Q: The target is transcription elongation factor Spt5 from Nitrososphaerota.

Target sequence: MATPASDSKFFAIRTTGGQERVVAGQIQVRVKAKKIGIRSVMVLDSFKGYIIVEAPDSNVAYEALASIRHVRGQIRGDLPFKDIEGYLVKKPVVSELSVDDTVEVIAGPFKSMKAKIMRVDYEKQEATVVLLDSPYQIPVTVDANYLKKVAH

Starting minibinder: QDEYYFIVIFFDKDGNVIFEMYAKKDDDEENSFYYSDLEFIRARREITKYFEEGEISEKSLKIFRLFLEYIRERRKQ

The two are predicted to dock like this:
């Protein structure tokens, strides 16, 4: 706790979707050129269409964004830090699986087979599936990390 | 399209980038997520040093640690 007085705030910046990396790069150039006192810039997949800027106040964040293209709106007040932590926590693979999803088994004895999810056990990180490539519709329970959702 | 799951950039007091990391969504781009154990150790030491020098906040250090853990988990897969 060497610097408790450096209370940073986090501000959400709306951007044109898909332009978050470009905006972040432009912020870097401007911050360097003008010695703007922001501390960090983050682009998070779980918070699409937004960039998070760590700054002491909204005026500093706004200064970092001046004249930058693809910025659609500014700052809705600061974000609680626990919300930022939530955006950074990687969801377990099992949380992305749903009943009736079609998946491919990517490891284990059923590797390369297609299957349909019948049941998900989020606590054990397992899924019960029925192999679509088998003439027998026998349920098998596999590690959720051995499954990959199939694109339509 | 070059889409990233995460971009994290830290600045010092003079506006210089002291750390940046990019994590892509594409599973076929294993090298974009790969960091050796030595690189993790070096990055961790560097950020801890900046924190001790007052260049980054405690919140930024915590974010960095969460981001490194995210990358390490992707490396194991």
């Amino acid at each position: 706790m060497a610097t408790p007085a450096s209370d940073s705030k986090f501000f959400a910046i709306r951007t044109t979707g898909g332009q978050e990396r470009v905006v972040a790069g432009q912020i870097q150039v401007r911050v360097k050129a003008k010695k703007i006192g922001i501390r960090s810039v983050m682009v998070l997949d779980s918070f699409k269409g937004y960039i998070i800027v760590e700054a002491p106040d909204s005026n500093v964040a706004y200064e970092a964004l001046a004249s930058i293209r693809h910025v659609r709106g500014q700052i809705r007040g600061d974000l609680p830090f626990k919300d930022i932590e939530g955006y950074l926590v990687k969801k377990p693979v099992v949380s992305e699986l749903s009943v009736d999803d079609t998946v491919e088994v990517i490891a284990g004895p059923f590797k390369s087979m297609k299957a349909k999810i019948m049941r998900v056990d989020y606590e054990k990180q397992e899924a019960t599936v029925v192999l679509l490539d088998s003439p027998y519709q026998i349920p098998v329970t596999v590690d959720a990390n051995y499954l990959k959702k199939v694109a339509h | 399209q070059d889409e990233y799951y995460f971009i994290v950039i830290f600045f010092d007091k003079d506006g210089n980038v002291i750390f940046e990391m990019y994590a892509k969504k594409d599973d076929d781009e294993e090298n974009s997520f790969y960091y050796s154990d030595l690189e993790f150790i070096r990055a961790r030491r560097e950020i801890t040093k900046y924190f001790e020098e007052g260049e980054i906040s405690e919140k930024s250090l915590k974010i960095f640690r969460l981001f490194l853990e995210y990358i390490r988990e992707r490396r194991k897969q």

All structures and binding outcomes here come from prediction rather than measurement. What does the binder mutation Ile7→Gln do?

A: It is predicted to strengthen binding. Position 7 lies in the binder's first strand, where isoleucine forms a backbone hydrogen bond with target Val43 and rests against target Arg21 and Val43. Glutamine keeps the interactions with Val43 but leaves Arg21. Binder Tyr5 now reaches target Val43 and binder Phe67 meets target Leu44. That added packing may outweigh the drawbacks: binder Ile63 loses target Leu88, and binder Lys24 approaches the similarly charged target Arg21. This candidate becomes the parent.

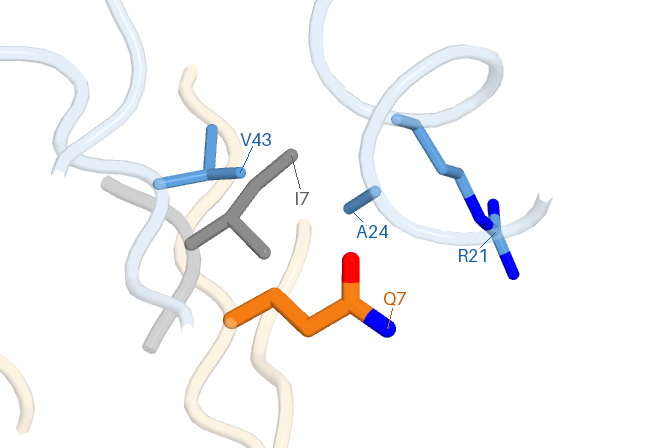
Ile7→Gln beside target Arg21, Ala24 and Val43, with the old side chain gray, the new one orange and target residues blue. Only one of the repeated predictions is pictured each time, with dashes for its possible hydrogen bonds; the text follows the consensus of the predictions, so the two can differ.

Q: With Gln7 carried forward, what about Tyr5→Leu?

A: Predicted binding is weaker. Leucine preserves the first strand's backbone hydrogen bond to target Asp45 but loses tyrosine's contacts with target Arg21 and Val43. A broad aromatic ring probably covers that surface better than a shorter, branched side chain can. Tyr5 stays.

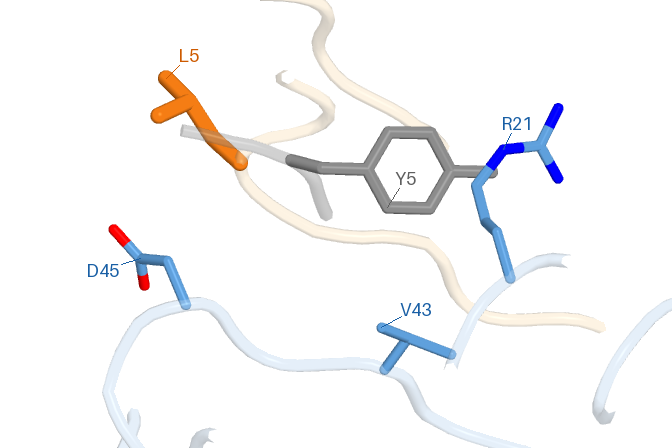
Tyr5→Leu with target Arg21, Val43 and Asp45.

Q: How does Val17→Trp fare?

A: It is expected to be a much weaker binder. Either residue at this loop position lies against target Gln28, so the bulky ring finds no new partner. Farther away, binder Tyr4 and Phe6 lose contact with target Asp45. Tryptophan may disturb how the strand sits, but the contacts do not explain so large a drop.

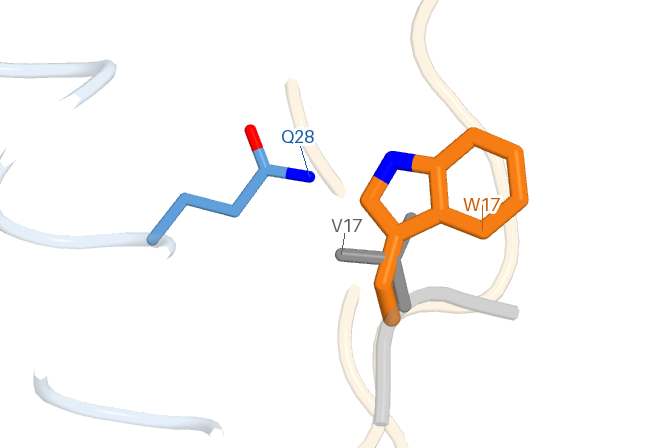
Val17→Trp next to target Gln28.

Q: What happens with Phe11→Lys/Asn16→Gln/Tyr70→Leu?

A: This is a far poorer predicted binder, and its placement on the target is too uncertain to read new contacts. In the parent, Phe11 on the first strand nestles among target Gln28, Val31, Ile38, Arg39, Ser40 and Val41. The binder's loop residue Asn16 hydrogen-bonds to target Lys32, while Tyr70, in its second helix, bonds to the backbone of target Ser46 and touches target Leu88. A charge in Phe11's partly hydrophobic pocket is plausibly costly, though any of the mutations could contribute.

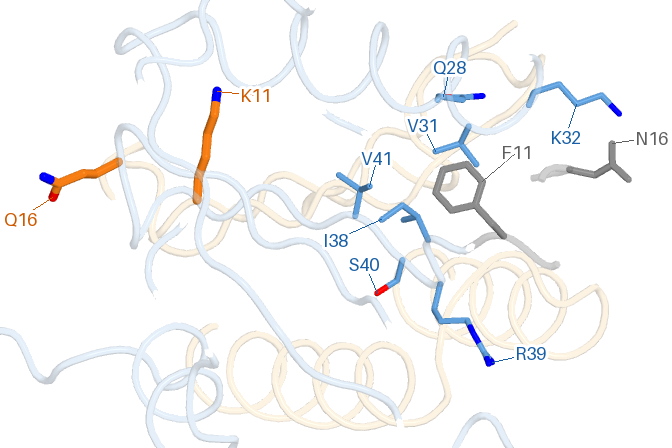
Phe11→Lys/Asn16→Gln laid onto the parent's pose, near target Gln28, Val31, Lys32 and Ile38 through Val41.

Q: And Lys59→Met/Ile63→Val/Phe67→His?

A: Together they are predicted to weaken binding. All lie in the binder's second helix. Met59 gives up lysine's hydrogen bond to the backbone of target Ser8, while keeping target Phe10 and adding Phe81. Val63 retains target Met42 and Phe81 but loses target Phe10 and Ile84. His67 still meets target Leu44 and Leu88, now with a more polar ring. Poorer coverage of this hydrophobic patch could be responsible, but no single mutation can be blamed.

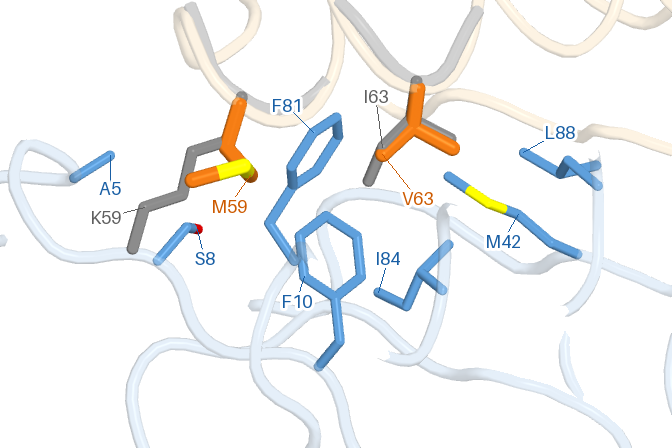
Lys59→Met/Ile63→Val among target residues including Ser8, Phe10, Met42, Phe81 and Ile84.

Q: What comes of Phe11→Val/Ser57→Asn/Lys59→Val?

A: Predicted binding is much weaker, and no reliable complex emerges. Valine is probably too small to fill the space of binder Phe11. The other mutations alter binder Ser57, a loop residue that touches target Ala5 and hydrogen-bonds to target Glu54, and remove the lysine that bonds to target Ser8. Their separate effects are unresolved.

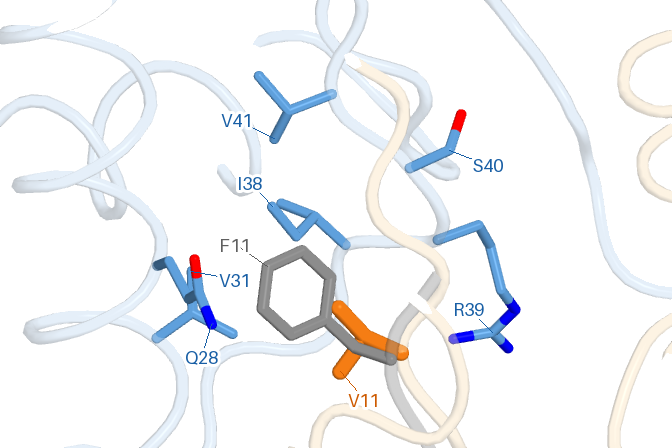
Phe11→Val with target Gln28, Val31 and Ile38 through Val41.

Q: What does Ile63→Val do alone?

A: Predicted binding is about the same, so the parent keeps isoleucine. Valine reaches the same target residues, Phe10, Met42, Phe81 and Ile84, although binder Lys59 slips off target Phe10. A slightly smaller hydrophobic side chain seems sufficient here, which suggests that the earlier loss involved Met59, His67 or their combination with Val63.

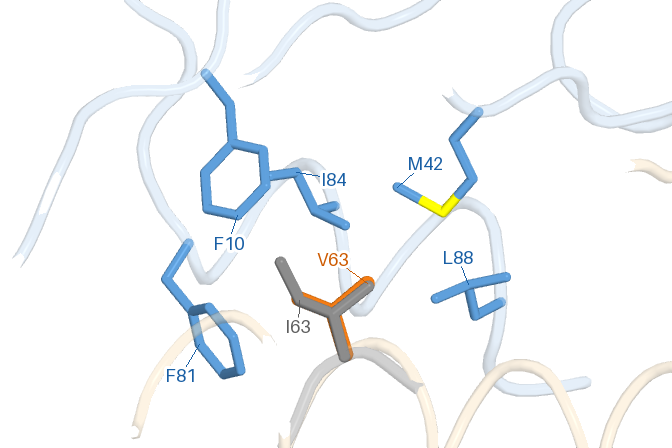
Ile63→Val amid target Phe10, Met42, Phe81, Ile84 and Leu88.

Q: How about Tyr4→Lys/Phe6→Tyr/Phe67→Ile?

A: This is a comparable predicted binder, and the parent stands. On the first strand, Lys4 touches target Asp45 as tyrosine does. Tyr6 keeps target Leu44 and Asp45, adding a hydrogen bond to Asp45 and contact with target Leu88. In the helix, Ile67 preserves packing against target Leu44 and Leu88. However, binder Tyr70 leaves target Leu88 and binder Arg74 loses its salt bridge to target Asp45, so gains and losses may cancel.

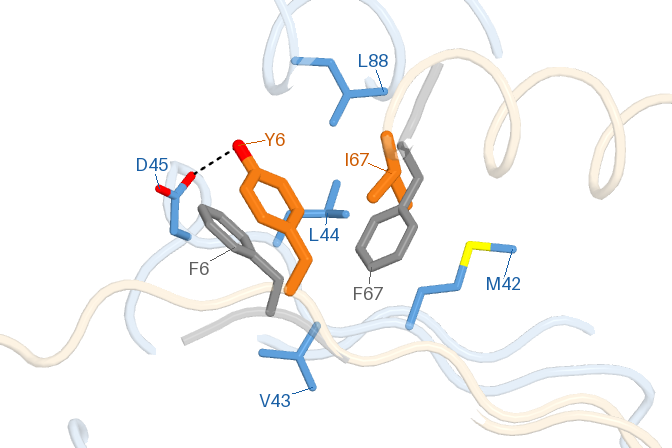
Phe6→Tyr/Phe67→Ile beside target Met42 through Asp45 and Leu88.

Q: What is the effect of Phe11→Gln?

A: It is predicted to weaken binding greatly, leaving no dependable pose. This candidate isolates position 11. A flexible, polar amide presumably cannot replace the ring that lies against target Val31, Ile38, Val41 and their neighbors. Losing that ring could also be enough to explain the earlier drops with lysine and valine here.

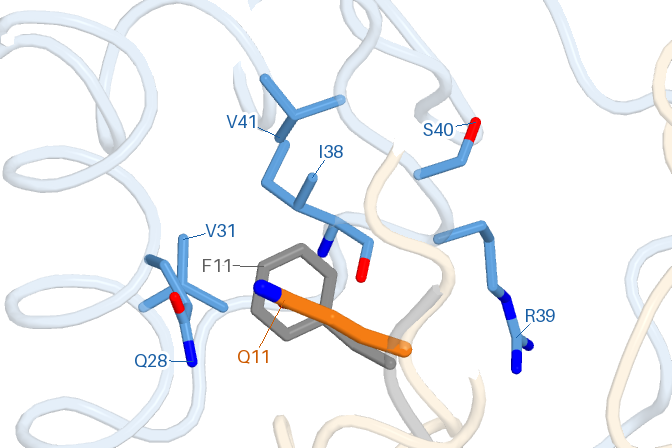
Phe11→Gln with target Gln28, Val31 and Ile38 through Val41.

Q: And Tyr70→Trp?

A: The candidate is a poorer predicted binder. Tryptophan still touches target Leu88 but lacks tyrosine's hydrogen bond to the backbone of target Ser46. Binder Phe6 also loses target Asp45, while binder Lys62 gains a salt bridge to target Glu85. The tyrosine hydroxyl may be more useful at this helix position than a larger ring.

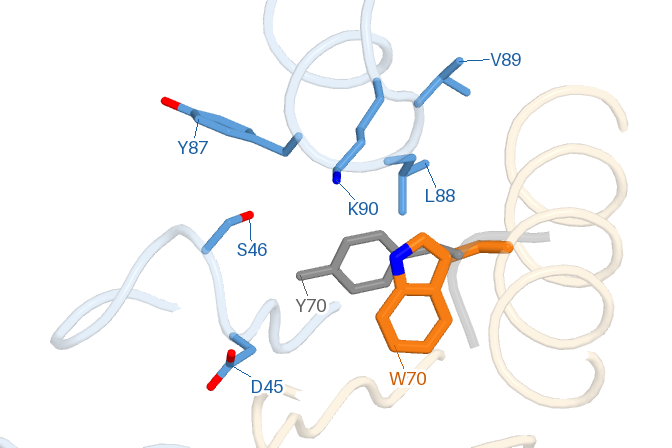
Tyr70→Trp near target Asp45, Ser46 and Tyr87 through Lys90.

Q: How does Glu3→Gln/Phe11→Leu/Tyr70→Met compare with the parent?

A: It is expected to be a weaker binder. Leu11 keeps the backbone hydrogen bond to target Arg39, but its packing shrinks to target Ile38. Met70 loses the bond to target Ser46 and only grazes target Leu88. Binder position 3, in a loop, hardly meets target Asp45 either way. The lost aromatic rings are the likelier causes, though their shares cannot be separated.

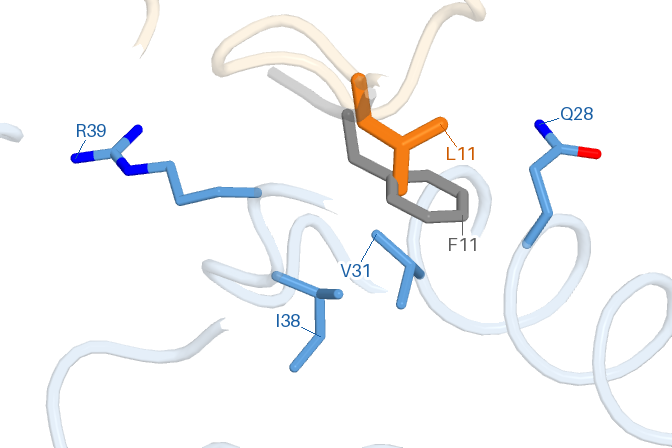
Phe11→Leu near target Gln28, Val31, Ile38 and Arg39, with the parent laid onto the new pose.

Q: What does Tyr5→Asp do?

A: It is predicted to weaken binding. The backbone hydrogen bond to target Asp45 survives, but position 5 loses its packing with target Arg21 and Val43 and brings a negative charge close to Asp45. Binder Tyr4 shifts from target Asp45 to Arg21. Since leucine also falls short here, the missing ring is the likely common cause, with repulsion a possible extra cost.

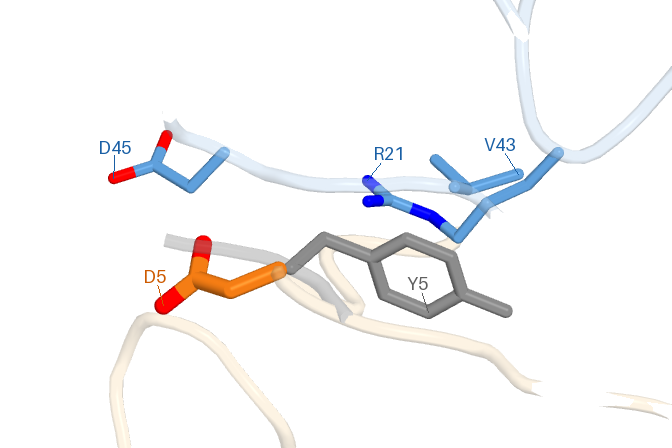
Tyr5→Asp beside target Arg21, Val43 and Asp45.

Q: What about Gly15→Ser/Phe51→Tyr/Ile63→Ser?

A: Predicted binding is weaker. In the binder's loop, Ser15 settles against target Val31 and Lys35 and hydrogen-bonds to the backbone of target Ile36. Position 51, in its first helix, has no consistent target contact before or after. Ser63 keeps target Phe10 and Phe81 but loses Met42 and Ile84. A small polar group on that hydrophobic patch may cost more than the loop gains, although this candidate does not isolate it.

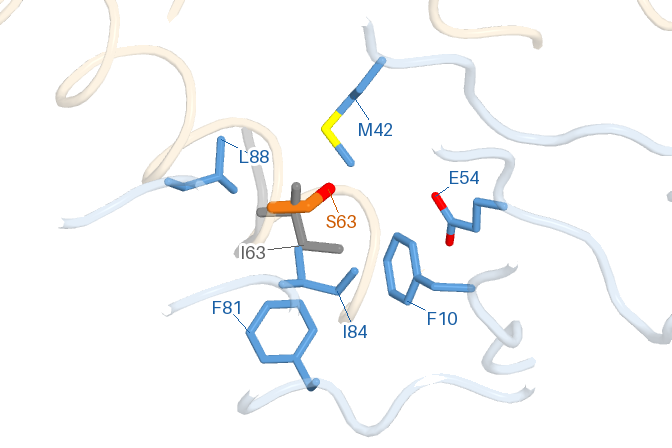
Ile63→Ser among target Phe10, Met42, Glu54, Phe81, Ile84 and Leu88.

Q: How does Val8→Lys/Phe10→Tyr/Glu20→Trp turn out?

A: It is a much poorer predicted binder. Where Val8 only brushes target Val41 and Met42, Lys8 lies against Met42, hydrogen-bonds to target Ser40 and forms a salt bridge with target Glu54. Binder Tyr10 sits more loosely on target Ser40 than phenylalanine does, and Trp20, in the second strand, loses glutamate's faint contact with target Gln28. Binder Tyr4 and Phe6 leave target Asp45, and binder Phe67 leaves target Leu44. The new polar bonds apparently fail to compensate for the disturbed packing.

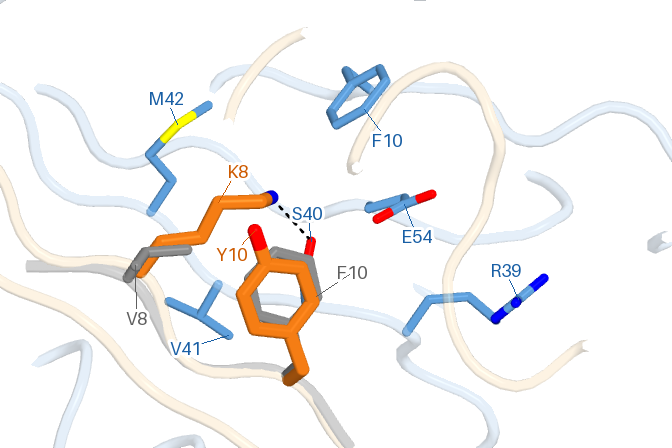
Val8→Lys/Phe10→Tyr with target Phe10, Arg39 through Met42 and Glu54.

Q: And Leu66→Ile?

A: This mutation is predicted to weaken binding. Both side chains reach from the second helix to target Glu85 and Leu88. The differences appear elsewhere: binder Tyr5 loses target Arg21 and Val43, and binder Glu3 nears the similarly charged target Asp45. Isoleucine branches closer to the backbone and may shift the helix, but the local contacts offer no explanation.

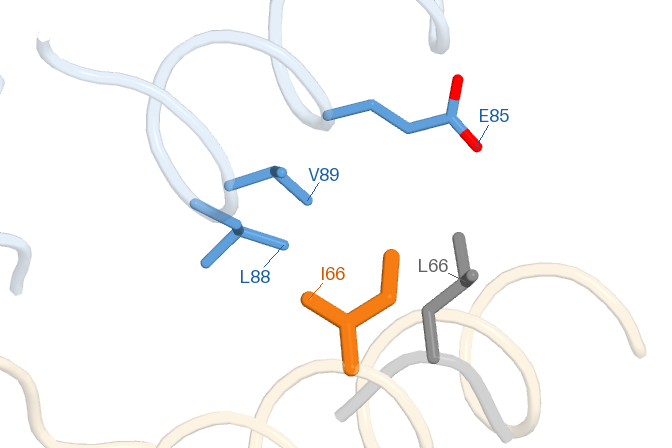
Leu66→Ile next to target Glu85, Leu88 and Val89.

Q: What happens with Phe6→Tyr/Phe10→Arg/Lys62→Glu?

A: The candidate is expected to be a weaker binder. Tyr6 again adds a hydrogen bond to target Asp45. Arg10 trades target Ser40 for contact with target Arg39 and a salt bridge to target Glu54, which loses its bond to binder Ser57. In the helix, Glu62 touches target Phe81 just as lysine does. The altered charges may suit their surroundings poorly, but no individual cause is clear.

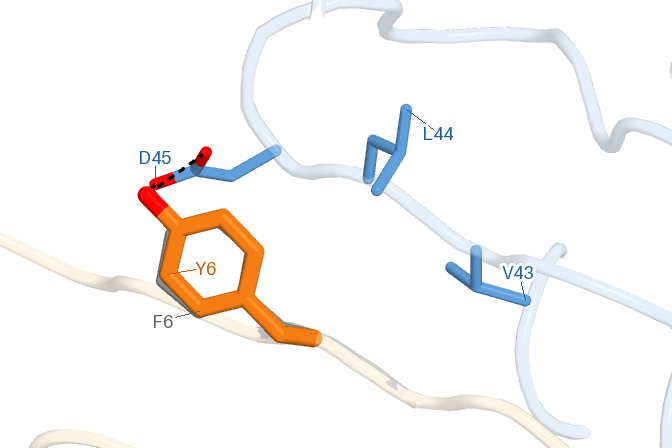
Phe6→Tyr beside target Val43, Leu44 and Asp45.

Q: What does Phe10→Asp do in the binder?

A: Predicted binding is far weaker, with no trustworthy placement on the target. The parent's ring rests on target Ser40, from within the strand that pairs with the target's backbone. Aspartate is generally poor at forming strands and costly to shield from water, and either property could upset that pairing.

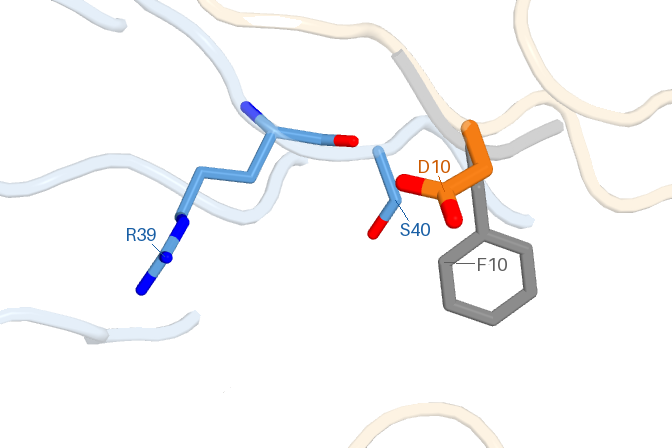
Binder Phe10→Asp near target Arg39 and Ser40.

Q: How about Glu3→Gln/Glu20→Asp/Lys59→Ile?

A: Predicted binding is essentially unchanged, and the parent is retained. Gln3 loses a marginal contact with target Asp45, and Asp20 skims target Gln28 as glutamate does. Ile59 stays against target Phe10 without the hydrogen bond to target Ser8, suggesting that this bond is dispensable.

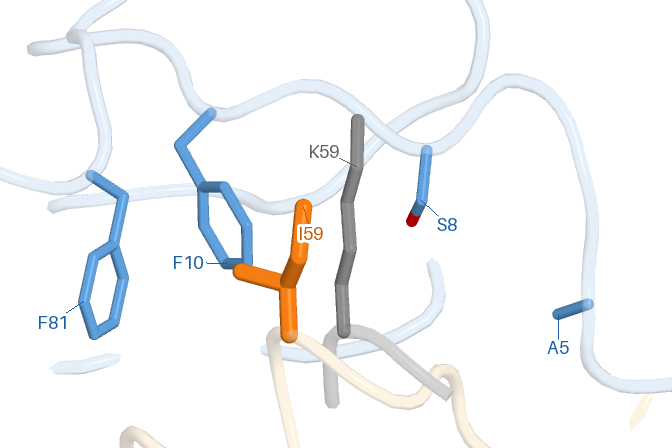
Lys59→Ile with target Ala5, Ser8, Phe10 and Phe81.

Q: What comes of Phe6→Met/Phe10→Leu/Arg74→Lys?

A: It is expected to be a much stronger binder and becomes the parent. Met6 keeps contact with target Leu44 and Asp45, Leu10 only skims target Arg39 and Ser40, and Lys74 preserves the second helix's salt bridge to target Asp45. The gains lie elsewhere: binder Phe64 settles onto target Ser40 and Met42, and binder Tyr70 onto target Asp45, although binder Ser57 loses its bond to target Glu54. Slimmer strand side chains may let the helix fit more closely, but the credit belongs to the mutations as a set.

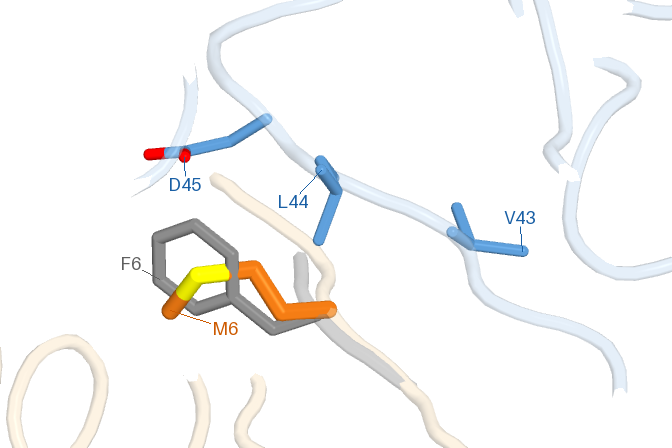
Phe6→Met beside target Val43, Leu44 and Asp45.

Q: Which design is best overall?

A: The one carrying Phe6→Met/Ile7→Gln/Phe10→Leu/Arg74→Lys. It is a far better predicted binder than the starting design, and its interface is modelled with confidence.

Final sequence: QDEYYMQVILFDKDGNVIFEMYAKKDDDEENSFYYSDLEFIRARREITKYFEEGEISEKSLKIFRLFLEYIREKRKQ

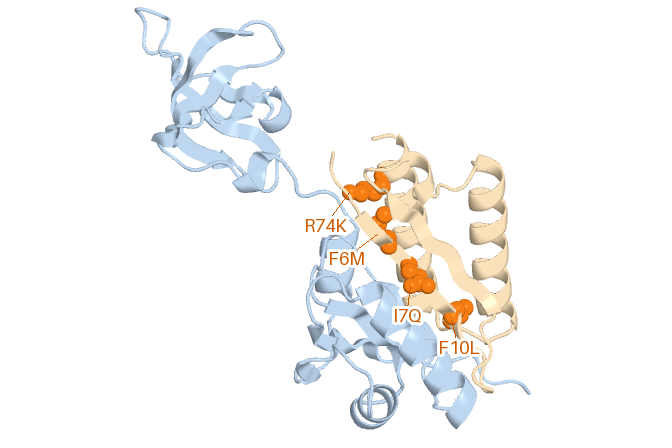
The whole final complex, with the target pale blue, the binder pale orange and side chains that differ from the start as orange spheres.

Q: What does this target want from a binder?

A: The predictions favor a strand that pairs with the target's backbone at Arg39, Val41 and Val43. Along it, they favor aromatic rings at binder Phe11, against target Val31, Ile38 and Val41, and at binder Tyr5, against target Arg21. Glutamine is preferred to isoleucine at binder position 7, and Met6 and Leu10 are favored in combination with Lys74.

Beside the strand, they favor a helix that covers the target's hydrophobic surface of Phe10, Met42, Leu44, Phe81, Ile84 and Leu88. The binder does this with isoleucine or valine at 63, leucine at 66 and phenylalanine at 64 and 67. Its Tyr70 and a positive side chain at 74 supply polar contacts around target Asp45.

In the binder, the predictions argue against removing the rings at 5 and 11, and against aspartate at 10, tryptophan at 17 or 70, and isoleucine at 66. Added hydrogen bonds and salt bridges do not reliably strengthen predicted binding, which seems to depend more on the strand and helix fitting the target together.